Designing a helical minibinder against a beta/gamma crystallin

A phenylalanine on a surface loop is the most distinctive residue of this site, with a tryptophan and a glutamine on strands nearby. The target is a beta/gamma crystallin from Pseudonocardiaceae, possibly a single domain of the protein, and the binder is an 88-residue helical minibinder. All structures and binding effects here are computed from modelled interfaces rather than measured.

Target sequence: MRKFVTAGVTAALATAGLLAGTGSASAINRVTCNEFGYTWLISPATTCWANRGSIAVTLYDVNQIQSGNNTGQVASPSGYVNFPSKFATYSFSSRRVDAITIY

Starting binder: DEEDELEDEIKYYINMYKILRKQFKRILKKEEAEAAKAGGVTAEQEEEIEELKEQLEEMKEKMMEKFKDNPKALELLEKELKEIEEES

Structure prediction before any mutation:
């Protein structure tokens, strides 16, 4: 069970890792940030993502993607940021992320 | 080639550990300041600190396990980890 209680890192890092774990049609999901192979969206409230698909989100002040074992893109009001290589770092000016796609 | 890919992978893991450690230090510093004002650490704060320590240790162990069969990679990894921990 992981929790971040401070104002700079609130419940977002204490992910609700309780998974339904059933062959769901939607693959992409938020996961606990405990594996280097997940895709990490770095912010004051870092989130981690796994599995193929697209999901609508609202993530503030994201300034870095660590792609992990995935490739994909994120969508922001200012445009897209692609992460075309696995295990690579993509740094950019802070922005709100509104969708994540893992290919 | 495979050797270059291994070195890039090690650098990636090291960078990720640095990021996690920096986040932990920020949280720890903030909680220590709050505890000083409140006259002590709450049980909730103690649990959070312990969970962060466990996360950092788990990630370090996963890096070491990843390269357990490659002594040269382990040597480099241990050297880099030591340098990070000494930068505090």
């Amino acid at each position: 069970m992981r929790k971040f209680v401070t104002a700079g890192v609130t419940a977002a890092l204490a992910t609700a890792g309780l998974l339904a774990g059933t062959g769901s049609a939607s693959a992409i999901n938020r996961v606990t940030c405990n594996e280097f192979g997940y895709t990490w969206l770095i912010s004051p409230a870092t989130t981690c993502w796994a599995n193929r698909g697209s999901i609508a989100v609202t993530l503030y002040d994201v300034n870095q993607i660590q792609s992990g074992n995935n490739t994909g893109q994120v969508a922001s009001p200012s445009g897209y940021v692609n992460f075309p290589s696995k295990f690579a770092t993509y740094s950019f000016s802070s922005r709100r992320v509104d969708a994540i796609t893992i290919y | 080639d495979e050797e270059d890919e291994l070195e890039d992978e090690i650098k990636y893991y090291i960078n990720m550990y640095k990021i996690l450690r920096k986040q932990f230090k920020r949280i720890l510093k903030k909680e220590e300041a709050e505890a000083a004002k409140a006259g002590g650490v709450t049980a909730e704060q103690e649990e959070e600190i312990e969970e962060l320590k466990e996360q950092l240790e788990e990630m370090k162990e996963k890096m070491m396990e990843k390269f357990k069969d490659n002594p040269k990679a382990l040597e480099l990894l241990e050297k880099e980890l030591k340098e990070i921990e000494e930068e505090s």

Each candidate is made from the baseline, meaning the best design so far, and compared with it. Edits carry forward only when their candidate becomes the new baseline.

Candidate 1 is M59I, in helix 2, where the methionine lies against target N34, E35, F36 and W40. In the computational screen, this edit is predicted to weaken binding. No reliable pose emerges, but the shorter, branched isoleucine may fit this surface less well in the starting design.

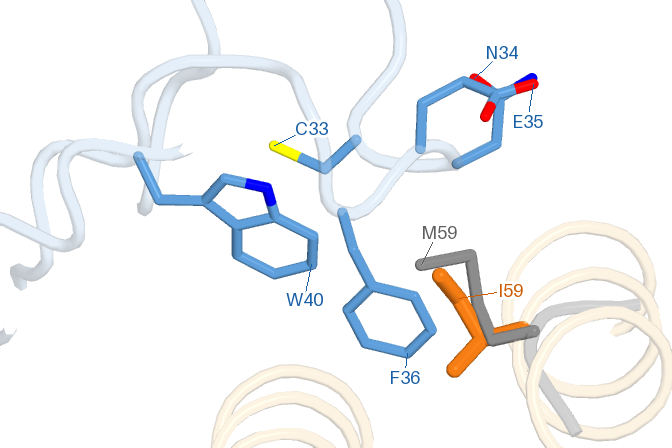
M59I with target C33, N34, E35, F36 and W40, showing the old side chain in gray, the new one in orange and the target's residues in blue. In every panel, a dashed line is a polar contact in that particular model; the text counts only contacts that most of the models share.

Candidate 2 is Y12F, in helix 1. The tyrosine rests on target Q66, F87 and A88 and hydrogen bonds to the backbone of G68. With this edit, the binder is predicted to bind more loosely. Its placement is uncertain, but since only the hydroxyl is removed, losing that hydrogen bond is the likely cost.

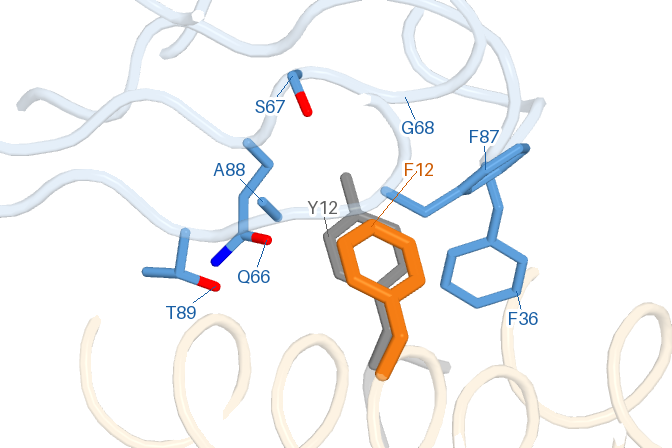
Y12F with target Q66, G68, F87 and A88.

Candidate 3, M59Y, puts an aromatic ring where the methionine meets target N34, E35, F36 and W40. It leaves the predicted hold on the target far looser. There is no dependable pose to inspect, though a bulky, rigid ring plausibly crowds the target's own aromatics.

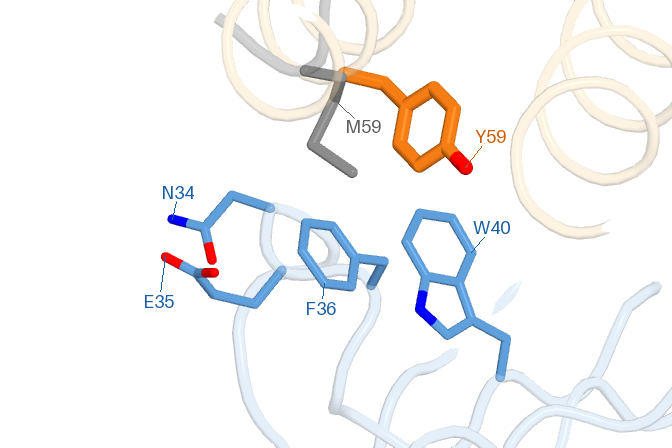
M59Y with target N34, E35, F36 and W40.

Candidate 4 combines Y12A, I19T and I27F in helix 1. Binder Y12 contacts target Q66, G68, F87 and A88, binder I19 sits against target I42, and binder I27 has no lasting contact. The variant shows reduced binding in the model and no convincing pose. Losing the tyrosine ring is a reasonable suspect, but the edits cannot be separated.

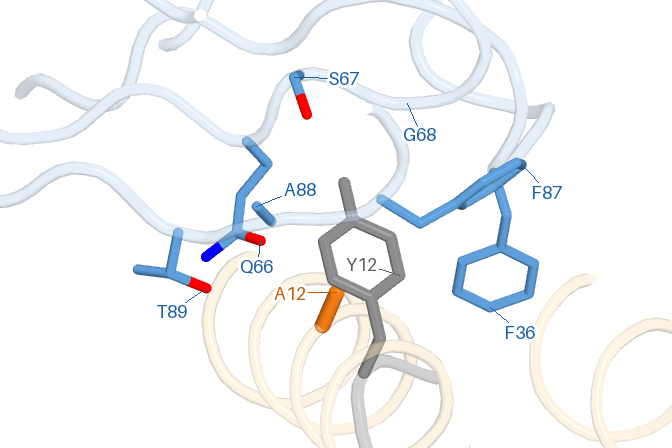
Y12A with target Q66, G68, F87 and A88.

Candidate 5 is E44F, at a helix 2 glutamate with no stable target contact. Versus the baseline, it is predicted to bind about equally well. The phenylalanine finds no partner either, which probably explains the result. Elsewhere, binder Y12 gains packing against target G68, while binder I19 loses touch with target I42.

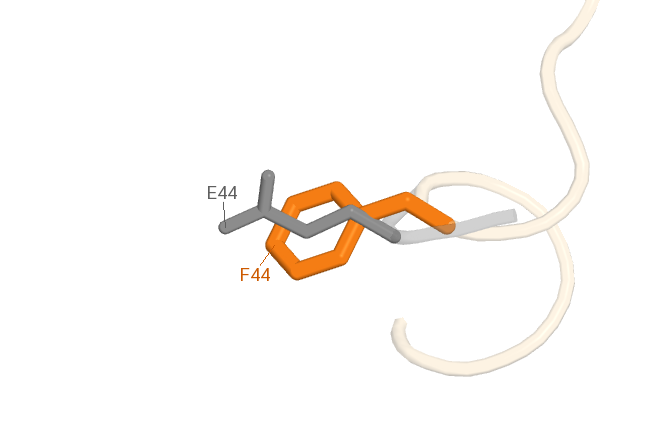
E44F, with the old binder laid onto the new pose and no target residue close enough to draw.

Candidate 6, E51Q, removes a charge from another helix 2 position that does not consistently reach the target. After this edit, the computed affinity is about the same. The glutamine also stays unengaged, suggesting that this charge matters little.

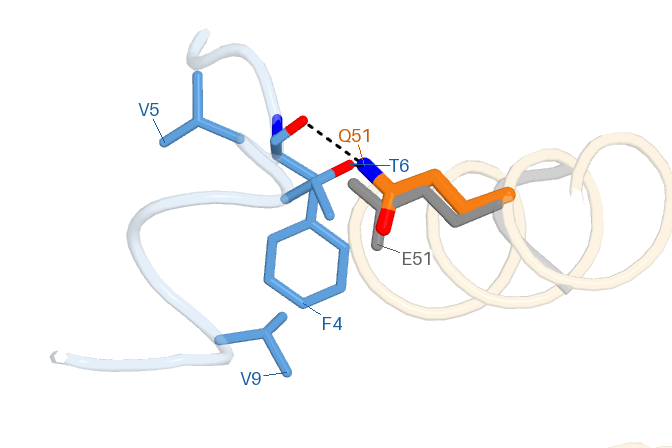
E51Q with target F4, V5, T6 and V9, the old binder laid onto the new pose.

Candidate 7 combines Y17W, E48Q and E51Q. Binder Y17, in helix 1, only grazes target F36, and neither helix 2 glutamate holds a contact. The screen predicts essentially unchanged binding. None of the new side chains settles on the target, so the larger ring apparently adds no useful surface.

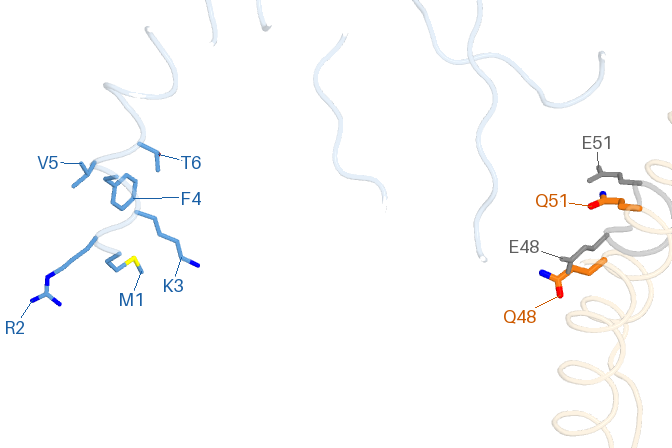
E48Q and E51Q with target residues M1 through T6.

Candidate 8 is M63L, at a helix 2 methionine that leans on target F36. In the model, this version binds much like the baseline. Leucine keeps the contact, so either hydrophobic side chain seems adequate.

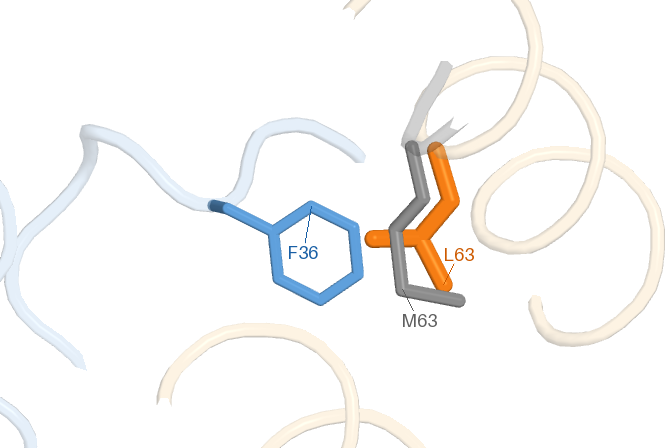
M63L with target F36.

Candidate 9, E48S, shortens a helix 2 glutamate that has no regular partner on the target. It leaves the predicted hold about as it was. Serine makes no lasting contact either, as expected for a position outside the interface.

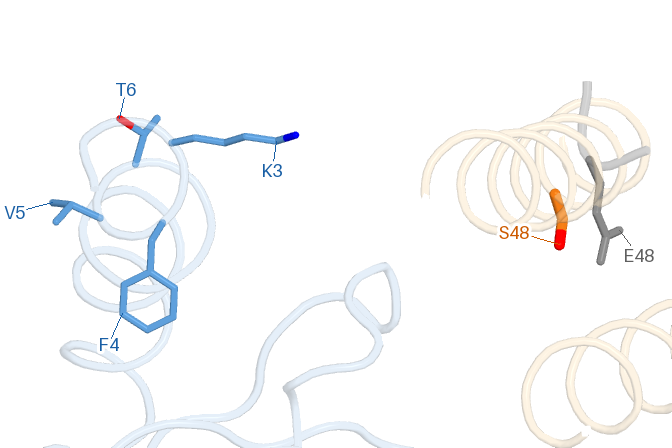
E48S with target K3, F4, V5 and T6.

Candidate 10 is N15Y, in helix 1, where the asparagine just brushes target Q66 and T89. The variant shows reduced predicted binding. It cannot be placed reliably, so the idea that tyrosine is too large for this spot remains an inference.

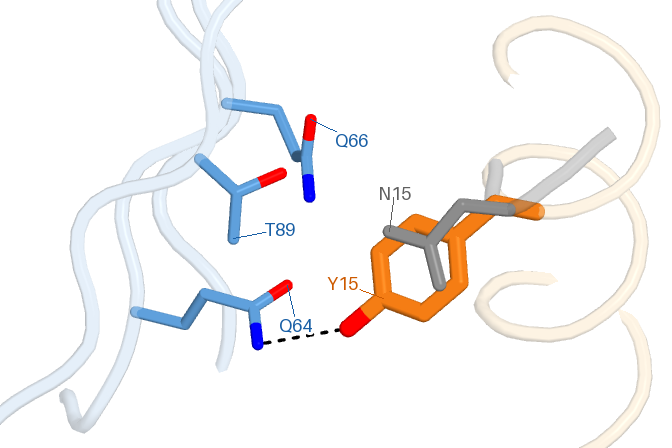
N15Y with target Q64, Q66 and T89.

Candidate 11, Y12H, replaces the tyrosine that lies on target Q66, F87 and A88 and bonds to the G68 backbone. Versus the baseline, it is predicted to bind worse, and no clear pose results. Histidine can hydrogen bond, but it is probably too short to reach as the tyrosine hydroxyl does.

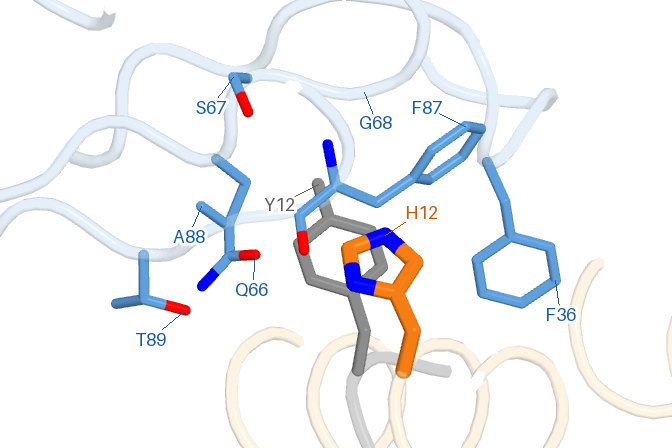
Y12H with target Q66, G68, F87 and A88.

Candidate 12 is M16I, in helix 1, where the methionine nestles among target F36, W40 and Q66. After this edit, the predicted affinity is higher, and it becomes the baseline. Isoleucine keeps the same partners. Binder R26 gains a hydrogen bond to the backbone of target P44, while binder Q23 loses its bond to target T46. A more compact, less flexible side chain may let the helix seat better.

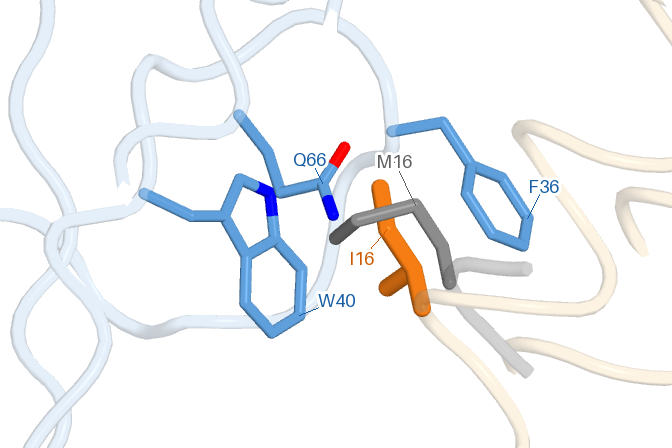
M16I with target F36, W40 and Q66.

Candidate 13 is Q55E, at a helix 2 glutamine that hydrogen bonds to the backbone of target C33. The screen predicts weaker binding. The glutamate holds no contact, binder R26 loses its bond to target P44, and binder M59 comes away from target E35. Glutamate cannot donate a hydrogen bond as the amide can, and its charge may be unwelcome near target E35.

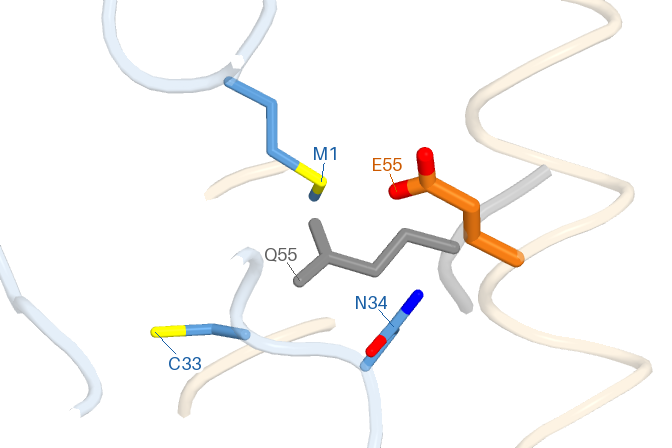
Q55E with target M1, C33 and N34.

Candidate 14 is K72R, in helix 3, away from the target. This version is expected to bind about as tightly as the baseline. Arginine keeps the charge and also stays out of reach, so the interface presumably feels little difference.

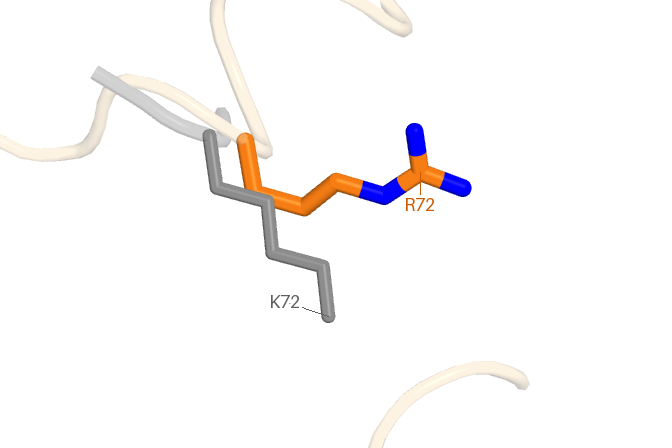
K72R, with no target residue close enough to draw.

Candidate 15 combines Y12L, Q55L and M59F. The tyrosine contacts target Q66, G68, F87 and A88, the glutamine bonds to target C33, and the methionine covers target N34, E35, F36 and W40. Together the edits leave the modelled hold far looser, with no trustworthy pose. None can be blamed alone, though the result echoes the earlier losses from replacing binder Y12 or putting a ring at 59.

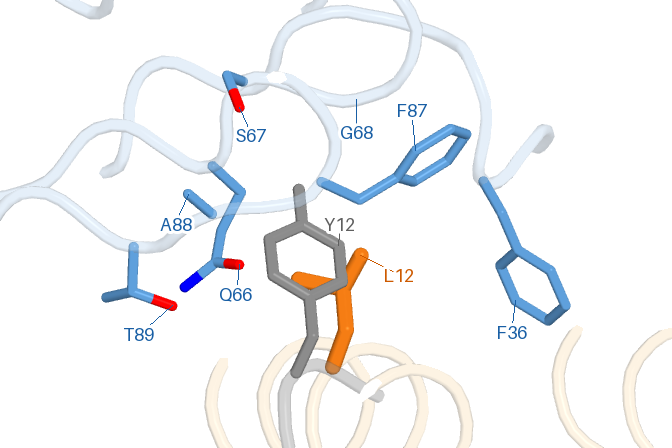
Y12L with target Q66, G68, F87 and A88.

Candidate 16 combines L20R, E44R and K62H. Binder L20, in helix 1, rests on target W40, and binder E44 is unengaged. Binder K62, in helix 2, bonds to the backbone of target N34 and forms a salt bridge with target E35. The variant shows greatly reduced predicted binding and no settled pose. Placing a charge against the tryptophan or giving up the salt bridge could each contribute.

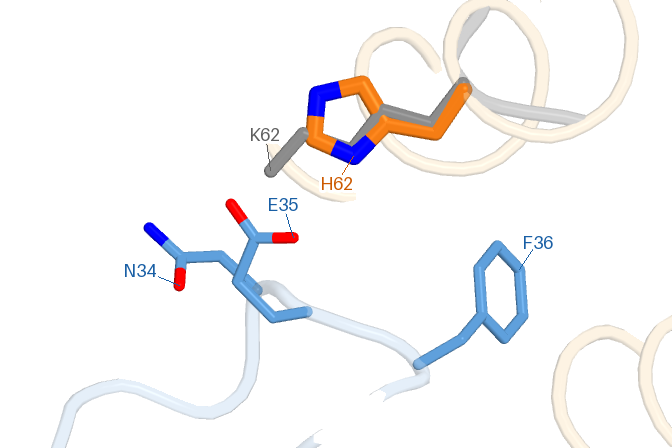
K62H with target N34, E35 and F36, the variant laid onto the earlier design's pose.

Candidate 17, I16P, changes the helix 1 isoleucine that sits among target F36, W40 and Q66. Versus the baseline, it is predicted to bind far better, and it carries forward. Proline keeps those partners. The backbone of binder Y12 now hydrogen bonds to target Q66, and binder N15 bonds to target Q64 and Q66, although binder M59 loses contact with target E35.

Proline is usually avoided within helices because it has no amide hydrogen to offer the carbonyl four residues earlier. Here that carbonyl belongs to binder Y12, so a plausible reading is that proline frees it to accept a hydrogen bond from the target.

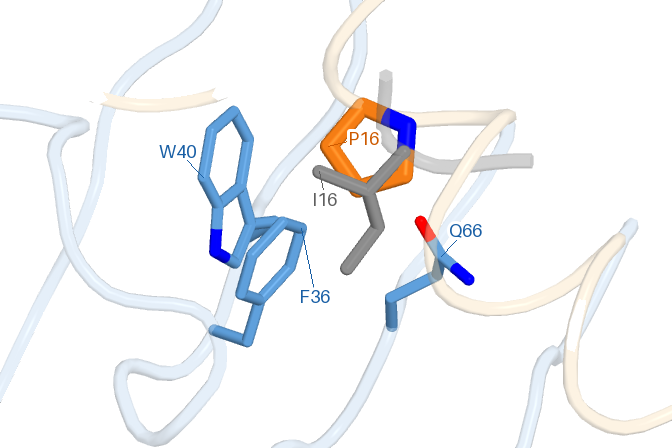
I16P with target F36, W40 and Q66.

Candidate 18 combines N15L, E58V and M59I. The asparagine bonds to target Q64 and Q66, the helix 2 glutamate lies against target N34, and the methionine touches target N34, F36 and W40. After these edits, the computed affinity is higher, and all three are kept. Leucine gives up the hydrogen bonds and fits against target I42 and Q66, valine only skims target N34, and isoleucine retains the methionine's partners.

Elsewhere, binder Q23 gains a bond to the backbone of target T46 and binder Q55 meets target T32, while binder Q55 and K62 lose their bonds to target C33 and N34, respectively. The leucine's hydrophobic packing may help, but no edit is isolated. M59I alone is unfavorable in the starting design, so either its changed surroundings now suit it or the other edits outweigh its cost.

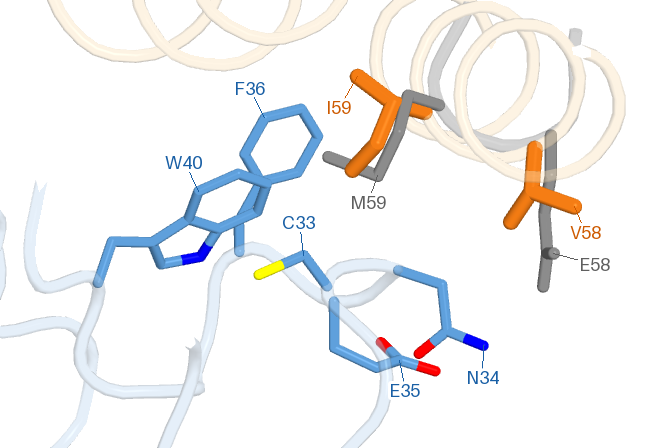
M59I and E58V with target C33, N34, E35, F36 and W40.

The best design overall is candidate 18, which carries N15L, M16P, E58V and M59I relative to the start. It is predicted to bind far better than the starting binder, and its interface is modelled with confidence.

Final binder: DEEDELEDEIKYYILPYKILRKQFKRILKKEEAEAAKAGGVTAEQEEEIEELKEQLEVIKEKMMEKFKDNPKALELLEKELKEIEEES

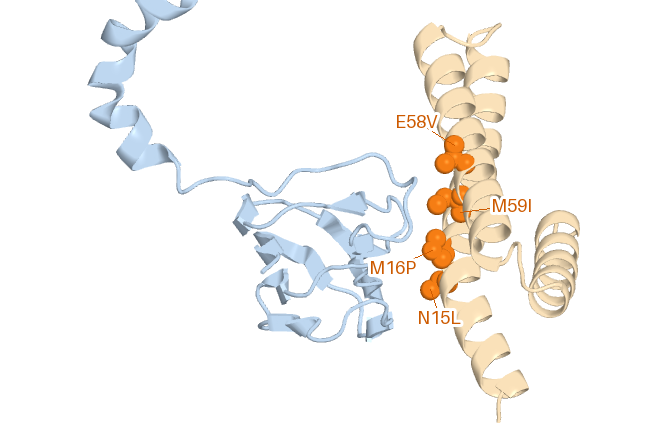
The whole final complex, with the target in pale blue, the binder in pale orange and the side chains that differ from the start as orange spheres.

For this target, the predictions favor compact hydrophobic cover over its F36 and W40, supplied by binder Y13, P16, L20, I59 and M63. Position 16 gives the clearest gain, with proline ahead of isoleucine and isoleucine ahead of methionine. Position 59 suits methionine or, in the final setting, isoleucine, and 63 accepts methionine or leucine. At binder position 12 the predictions favor tyrosine, with its ring on target F87 and A88 and a hydrogen bond to target G68. Around this core, binder L15 and I19 cover target I42, binder Q23 and R26 bond to the target's loop backbone, and binder K62 pairs with target E35.

The predictions argue against replacing binder Y12, putting aromatic rings at 15 or 59, or placing a negative charge at 55. Arginine at 20 and histidine at 62 are also suspect, though they are tested only in combination. Edits at binder positions 17, 44, 48, 51 and 72 offer no predicted gain, so effort is better spent on the close fit around target F36, W40 and Q66.